The surface this binder has to cover is a patch of neighboring strands with loops at its edge, on the YiiD C-terminal domain-containing protein from Neisseria. The binder is a small bundle of helices. Every structure and every change in binding described here is computed, not measured, so whether any of these designs really binds is unknown.

The target chain: MTPQELQHFLHTHIPATAALQLEVTACNGGSVGMNMPHAPNRNHKNTVFGGSISLAATTCGWAAAHLLCPEAQGNIVIQESRFRYLQPALNGLQLTAETPSEEETAAFRTMLAETGKGKISLKVNVFSDGLPVAVMQGRYVALAAKD

The starting binder: SEEEELEEKLFEKLSSKFPYAIRDIVKGMIKRLAREEAEKHGEDYLEVYAEFVEAFGKDPEGLEEIMKFIKNNFENPEKIEKAFMKIYEKYRKK

The target's patch is mixed. Thr25, Ala26, Ser31 and Thr96 are small; Phe127, Leu131, Pro132 and Val135 are greasy; Arg84 and Lys123 carry positive charge, Glu98 and Asp129 negative. The starting binder has no dependable predicted placement here, so its contacts cannot yet be read. Each variant below changes the incumbent, the best design so far.

### Variant 1: L6K and F74P

L6K puts a charge in place of a greasy side chain on the binder's helix 1. F74P swaps an aromatic ring for rigid proline in the loop after helix 4. Neither old residue has a contact we can trust.

Our calculations indicate that L6K with F74P disfavors complex formation with the target. The incumbent stays. The new placement is just as uncertain, so the contacts offer no explanation.

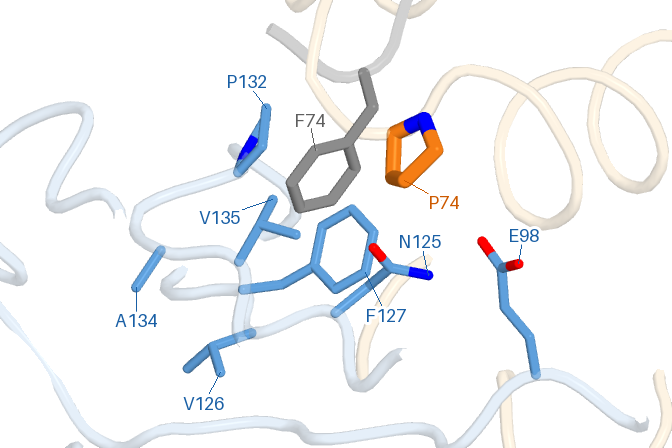
F74P in the binder's loop, drawn with the target's Glu98, Asn125, Phe127 and Pro132; old side chain gray, new one orange, target residues blue. Dashes in these pictures mark polar contacts in a single prediction; some don't hold up in repeat predictions, and the text doesn't count them.

### Variant 2: I70Y, F74Y and E75V

I70Y places an aromatic ring near the end of helix 4. In the loop, F74Y adds a hydroxyl and E75V trades a negative charge for a small greasy group. The old contacts remain unreadable.

What this trio produces, where the target is concerned, is essentially unaltered predicted binding. The incumbent stays. With no reliable placement, the contacts cannot say whether the mutations cancel out or simply do little.

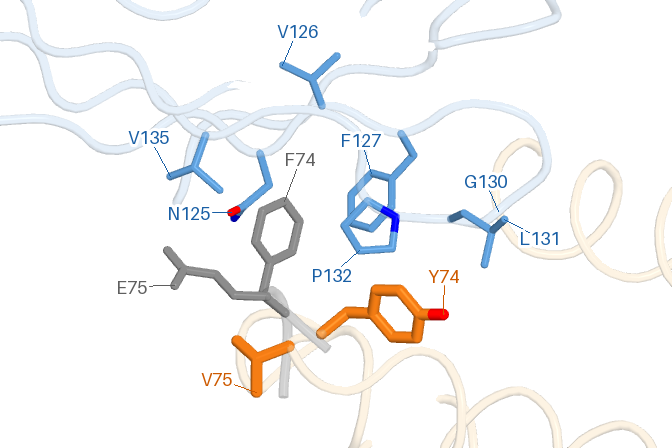
F74Y and E75V in the binder's loop, near the target's Asn125, Phe127, Leu131 and Pro132.

### Variant 3: Y20A, A21H and K71R

Two mutations sit side by side on helix 2: Y20A removes a large ring and A21H adds a smaller, polar one. On helix 4, K71R keeps the positive charge but changes its shape. No earlier contacts are dependable.

As a variant of the incumbent, this one is predicted to be a stronger binder of the target, and it becomes the new incumbent. His21 now rests on the target's Ser31 and hydrogen-bonds to Glu98, Arg71 lies against Glu98, and Ala20 just reaches Ala26. Polar and positive groups beside an acidic residue plausibly help, though the three mutations are not separated.

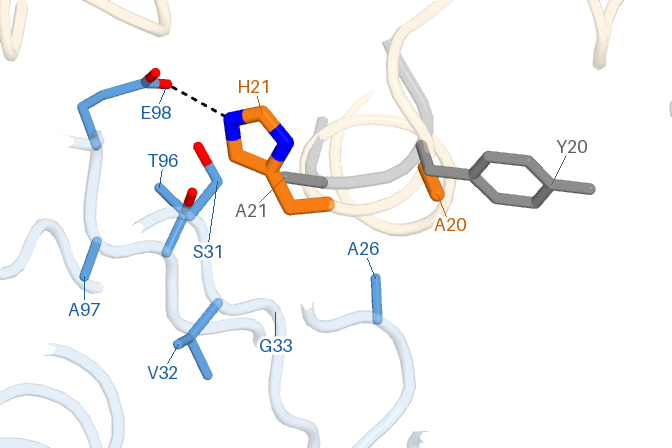
Y20A and A21H on the binder's helix 2, beside the target's Ala26, Ser31, Thr96 and Glu98.

### Variant 4: I22V, I25L and G28V

All three mutations are on helix 2. Ile22 grazes the target's Glu98, Ile25 sits against Thr96 and Phe127, and Gly28 lightly meets Asp129 and Gly130.

Our calculations indicate that this set is neutral toward complex formation with the target, and the incumbent stays. Leu25 keeps Phe127 and meets Gly130 but loses Thr96, while Val28 reaches Gln94 and Asp129. Elsewhere, the binder's Glu75 loses its salt bridge with the target's Arg84. New greasy contact may be offset by that lost charge pairing.

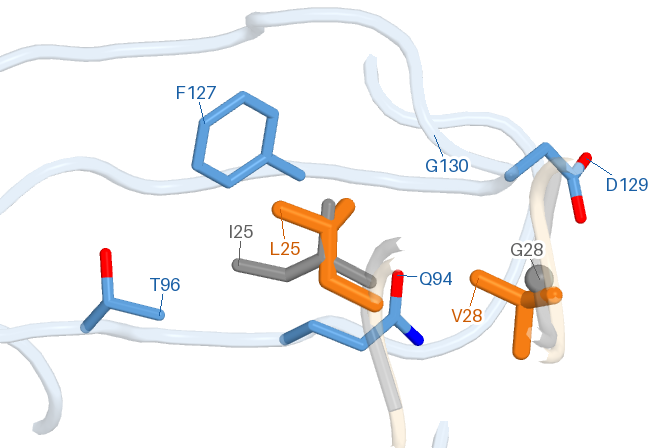
I25L and G28V on the binder's helix 2, with the target's Gln94, Thr96, Phe127, Asp129 and Gly130.

### Variant 5: I22L, A50R and P77V

I22L reshapes a greasy side chain that only grazes Glu98. A50R adds a long positive one on helix 3, away from the target. P77V replaces a proline on helix 5 that rests on the target's Pro132.

What this combination produces, where the target is concerned, is tighter predicted binding, and it becomes the incumbent. Val77 touches Phe127 as well as Pro132, and Met29 gains Phe127 while Ile70 gives it up. Leu22 only skims Thr96. The added greasy contact is a likely contributor, but the credit is shared.

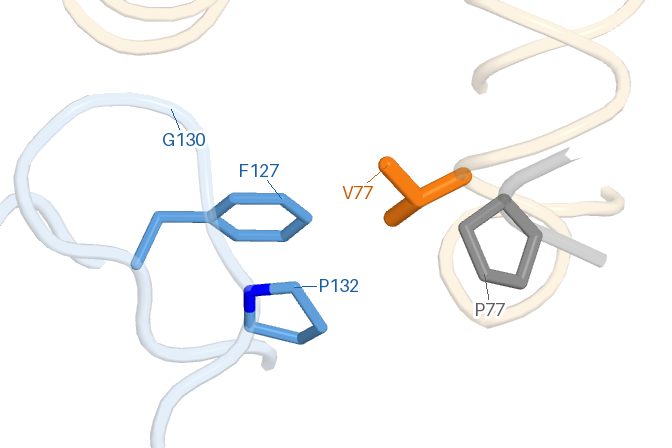
P77V on the binder's helix 5, the old binder laid onto the new pose, with the target's Phe127, Gly130 and Pro132.

### Variant 6: H21E and E75R

Both mutations change charge. His21 rests on the target's Ser31, and Glu75 now forms a salt bridge with the target's Lys123.

As a variant of the incumbent, this pair is predicted to be a far weaker binder of the target, so it is set aside. Glu21 shifts to Thr96, while Arg75 lies against the target's Arg84, with like charges close together. That repulsion, along with the lost salt bridge, probably accounts for part of the drop.

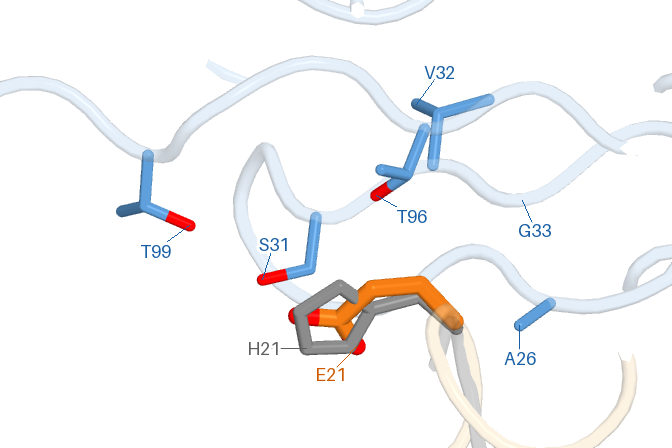
H21E on the binder's helix 2, near the target's Ala26, Ser31, Val32 and Thr96.

### Variant 7: A20M, G28Y and R32L

Helix 2 changes at three points. Ala20 just reaches the target's Ala26, Gly28 lightly meets Asp129 and Gly130, and Arg32 rests on Leu131. The first two mutations add bulk; the third removes a charge.

Our calculations indicate that this trio strongly disfavors complex formation with the target. The incumbent stays, and the variant has no dependable placement. Methionine and tyrosine may be too large for places where alanine and glycine sit close to the target, but the loss of Arg32 is tangled up with them.

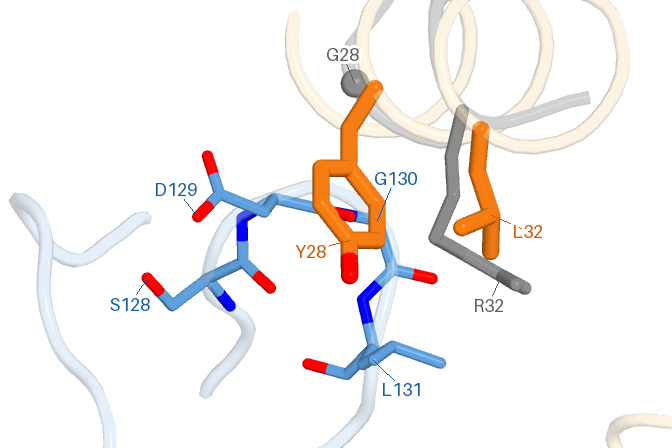
G28Y and R32L on the binder's helix 2, laid onto the earlier design's pose, with the target's Asp129, Gly130 and Leu131.

### Variant 8: M29H and R32E

Met29 lies against the target's Phe127 and Gly130, and Arg32 against Leu131. M29H makes a greasy position polar, and R32E reverses a charge.

What M29H and R32E produce together, where the target is concerned, is far weaker predicted binding. The incumbent stays. No trustworthy placement remains, so new contacts cannot be described. A negative charge at position 32 would sit near the target's Asp129, which may well repel it.

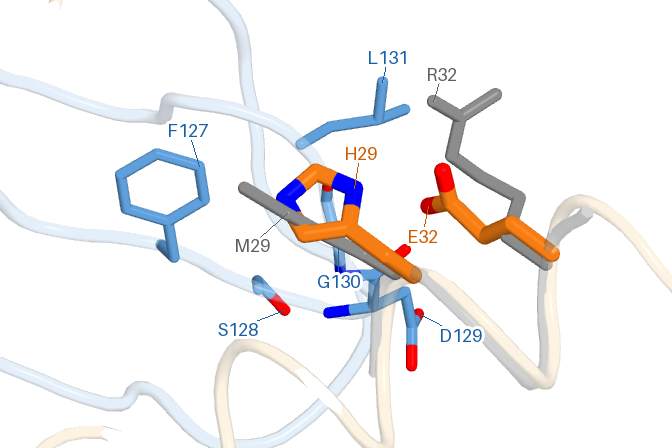
M29H and R32E on the binder's helix 2, laid onto the earlier design's pose, with the target's Phe127, Asp129, Gly130 and Leu131.

### Variant 9: H21T, D24N and F74A

His21 rests on the target's Ser31, and Asp24 hydrogen-bonds to Asn35. Phe74, in the loop, spreads over Thr96, Glu98, Asn125 and Phe127. All three are cut back or made neutral.

As a variant of the incumbent, this one is predicted to be a much weaker binder of the target, and it is not carried forward. Its placement is lost. Threonine lacks histidine's ring and asparagine lacks aspartate's charge, so both may be poorer partners here, but the mutations cannot be told apart.

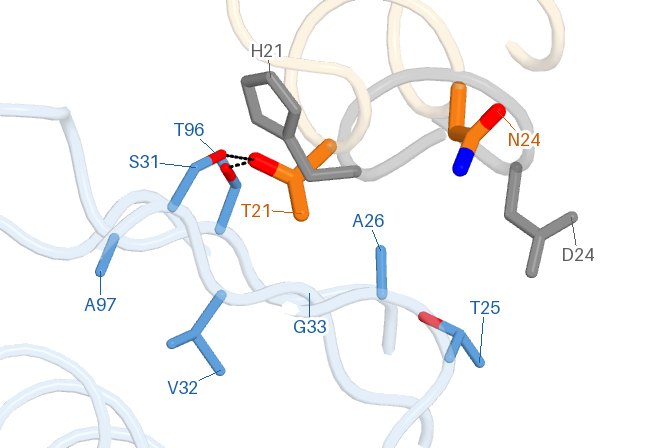
H21T and D24N on the binder's helix 2, beside the target's Thr25, Ala26, Ser31 and Thr96.

### Variant 10: R32Y, F74K and V77L

Arg32 rests on the target's Leu131, Phe74 covers Thr96, Glu98, Asn125 and Phe127, and Val77 touches Phe127 and Pro132. The mutations bring a ring, a charge and a longer greasy chain, respectively.

Our calculations indicate that this set strongly disfavors complex formation with the target, and the incumbent stays. Again no placement can be trusted. Tyrosine, like the leucine and glutamate tried before it, lacks arginine's positive charge, a plausible common cost.

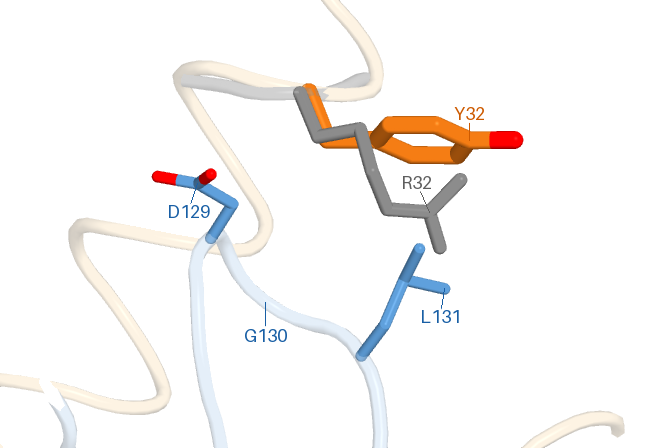
R32Y on the binder's helix 2, laid onto the earlier design's pose, with the target's Asp129, Gly130 and Leu131.

### Variant 11: F69L and F74P

F69L trims a ring on helix 4 that has no steady contact with the target. F74P returns, this time on a different background, replacing the ring that covers Thr96, Glu98, Asn125 and Phe127.

What this pair produces, where the target is concerned, is tighter predicted binding, and it becomes the incumbent. Pro74 keeps only Asn125 and Phe127, yet His21 gains Val32, Ile70 regains Phe127, and the backbone of Arg71 hydrogen-bonds to Asn125. Rigid proline may help the loop hold a favorable shape, though F69L could share the credit.

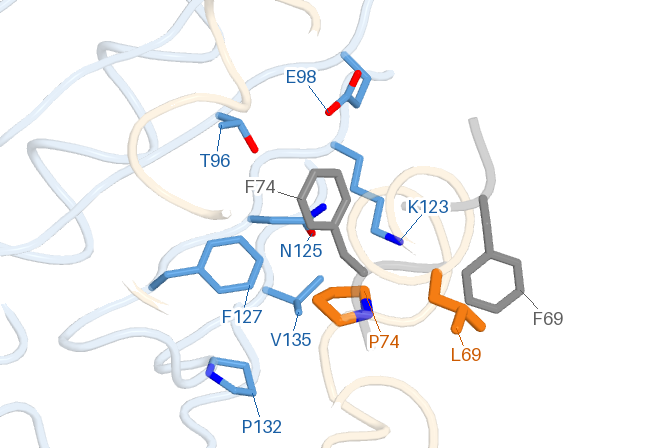
F69L and F74P in the binder, near the target's Thr96, Glu98, Asn125 and Phe127.

### Variant 12: I70L and E75V

Ile70 sits against the target's Phe127, and Glu75 against Leu86. I70L moves a branch point; E75V removes a charge.

As a variant of the incumbent, this one is predicted to be a weaker binder of the target, so the incumbent stays. Val75 gains Asn125, Phe127, Pro132 and Val135, but Leu70 has no steady contact. His21 and Arg71 lose Glu98, and Arg32 loses its hydrogen bond to the backbone of Gly130. The new greasy contact apparently does not repay the polar losses.

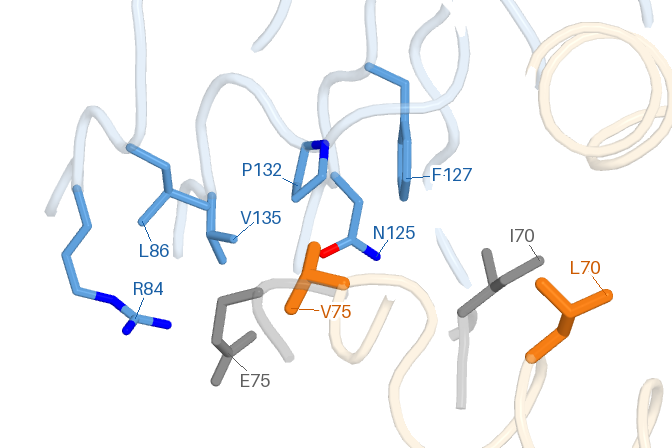
I70L and E75V in the binder, with the target's Arg84, Leu86, Phe127 and Pro132.

### Variant 13: K9E and F56L

K9E reverses a charge on helix 1, and F56L replaces a ring on helix 3 with a smaller greasy group. Neither old residue steadily touches the target.

Our calculations indicate that K9E with F56L favors complex formation with the target, and this variant becomes the incumbent. The new residues do not touch the target either, so the contacts leave the gain unexplained. An effect within the binder itself is possible.

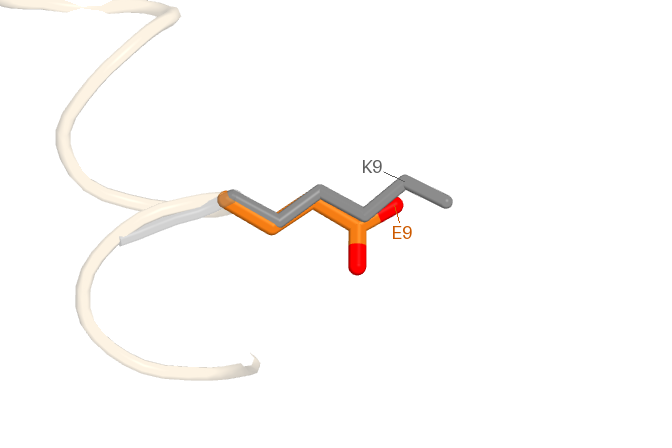
K9E on the binder's helix 1, with no target residue close enough to be drawn.

### Variant 14: S15A and K31A

S15A removes a hydroxyl from helix 1, and K31A a long charged chain from helix 2. Both old residues lack steady target contact.

What these mutations produce, where the target is concerned, is roughly unaltered predicted binding. The incumbent stays. Both alanines also stay clear of the target, which fits the small effect.

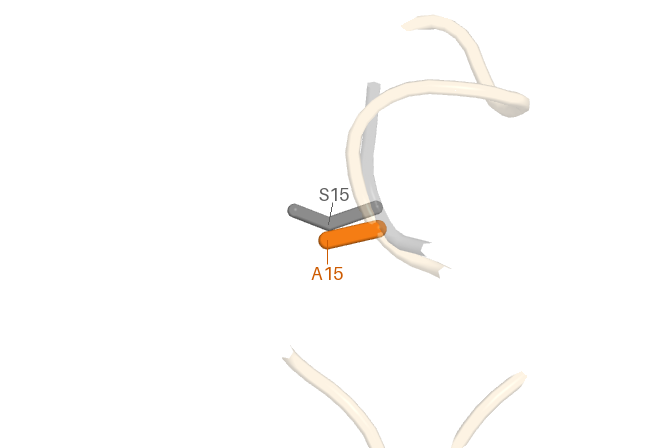
S15A on the binder's helix 1, with no target residue close enough to be drawn.

### Variant 15: M29L and E75D

Met29 rests on the target's Phe127 and Gly130, and Glu75 on Leu86. M29L keeps a greasy side chain; E75D keeps the charge on a shorter one.

As a variant of the incumbent, this pair is predicted to be a weaker binder of the target and is not kept. Asp75 gains a salt bridge with Arg84 and keeps Leu86, but Leu29 loses Phe127. Val77 loses Leu131, and the backbone of Asn72 loses its hydrogen bond to Lys123. One new charge pair seems not to cover these losses.

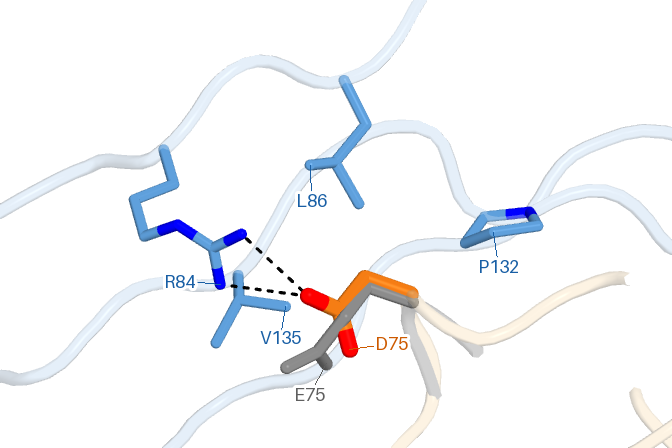
E75D in the binder's loop, near the target's Arg84, Leu86, Pro132 and Val135.

### Variant 16: H21A, R71K and V77I

His21 touches the target's Ser31, Val32 and Thr96 and hydrogen-bonds to Glu98. Arg71 lies against Glu98, its backbone bonded to Asn125. Val77 covers Leu131 and Pro132.

Our calculations indicate that this trio disfavors complex formation with the target, and the incumbent stays. Ala21 and Lys71 make only light contacts, and Asn72's backbone bond to Lys123 disappears. Ile77 keeps both of its neighbors. Alanine cannot replace histidine's side-chain hydrogen bond, a probable part of the cost.

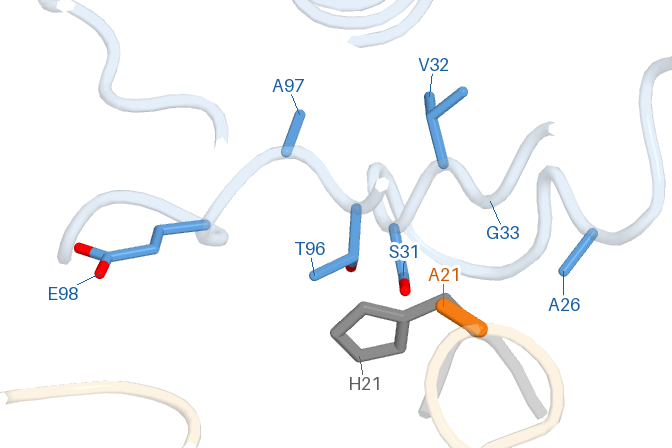
H21A on the binder's helix 2, with the target's Ser31, Val32, Thr96 and Glu98.

### Variant 17: H21V, D24T and I25W

His21 keeps the contacts just described, Asp24 hydrogen-bonds to the target's Asn35, and Ile25 sits against Thr96 and Phe127. The mutations bring a greasy group, a neutral polar one and a large double ring.

What this set produces, where the target is concerned, is far weaker predicted binding, with no dependable placement. The incumbent stays. Valine cannot make histidine's side-chain hydrogen bond, and threonine lacks aspartate's charge; tryptophan's size may add to the trouble.

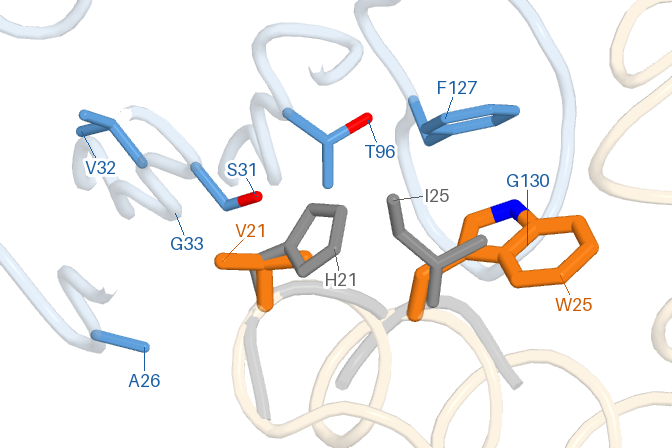
H21V and I25W on the binder's helix 2, near the target's Ser31, Thr96, Phe127 and Gly130.

### What this target wants from a binder

The best design overall is the incumbent set by K9E and F56L. It is predicted to be far better than the start, with a confident placement: SEEEELEEELFEKLSSKFPAHLRDIVKGMIKRLAREEAEKHGEDYLEVYREFVEALGKDPEGLEEIMKLIRNNPENVEKIEKAFMKIYEKYRKK

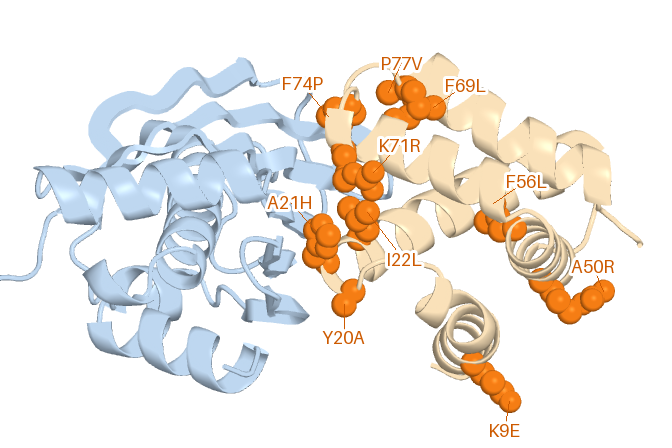
The whole final complex, target pale blue and binder pale orange, with side chains that differ from the start as orange spheres.

The predictions favor a helix 2 that alternates polar and greasy contacts. Position 21 suits histidine, beside the target's Ser31 and Glu98; glutamate, threonine, alanine and valine all appear in weaker variants. Position 24 suits aspartate, facing Asn35, and position 32 arginine, which meets Leu131 and the backbone of Asp129 and Gly130. Every replacement tried at these two fares far worse, though always in company.

Between them, Ile25 and Met29 supply greasy contact with Phe127. Leucine at 25 is tolerated within a neutral set, while tryptophan appears in a failing one. Keep positions 20 and 28 small: valine at 28 is tolerated, but the variant with methionine at 20 and tyrosine at 28 does far worse.

At the other edge, the predictions favor arginine at 71 near Glu98, isoleucine at 70 and valine at 77 on the greasy patch, and proline at 74 once the rest of the interface is in place. Avoid positive charge at 75, close to Arg84. Since most mutations came in groups, treat these as well-supported preferences, not proven rules. Positions far from the target deserve attention too: the last gain came from two of them, for reasons the contacts do not show.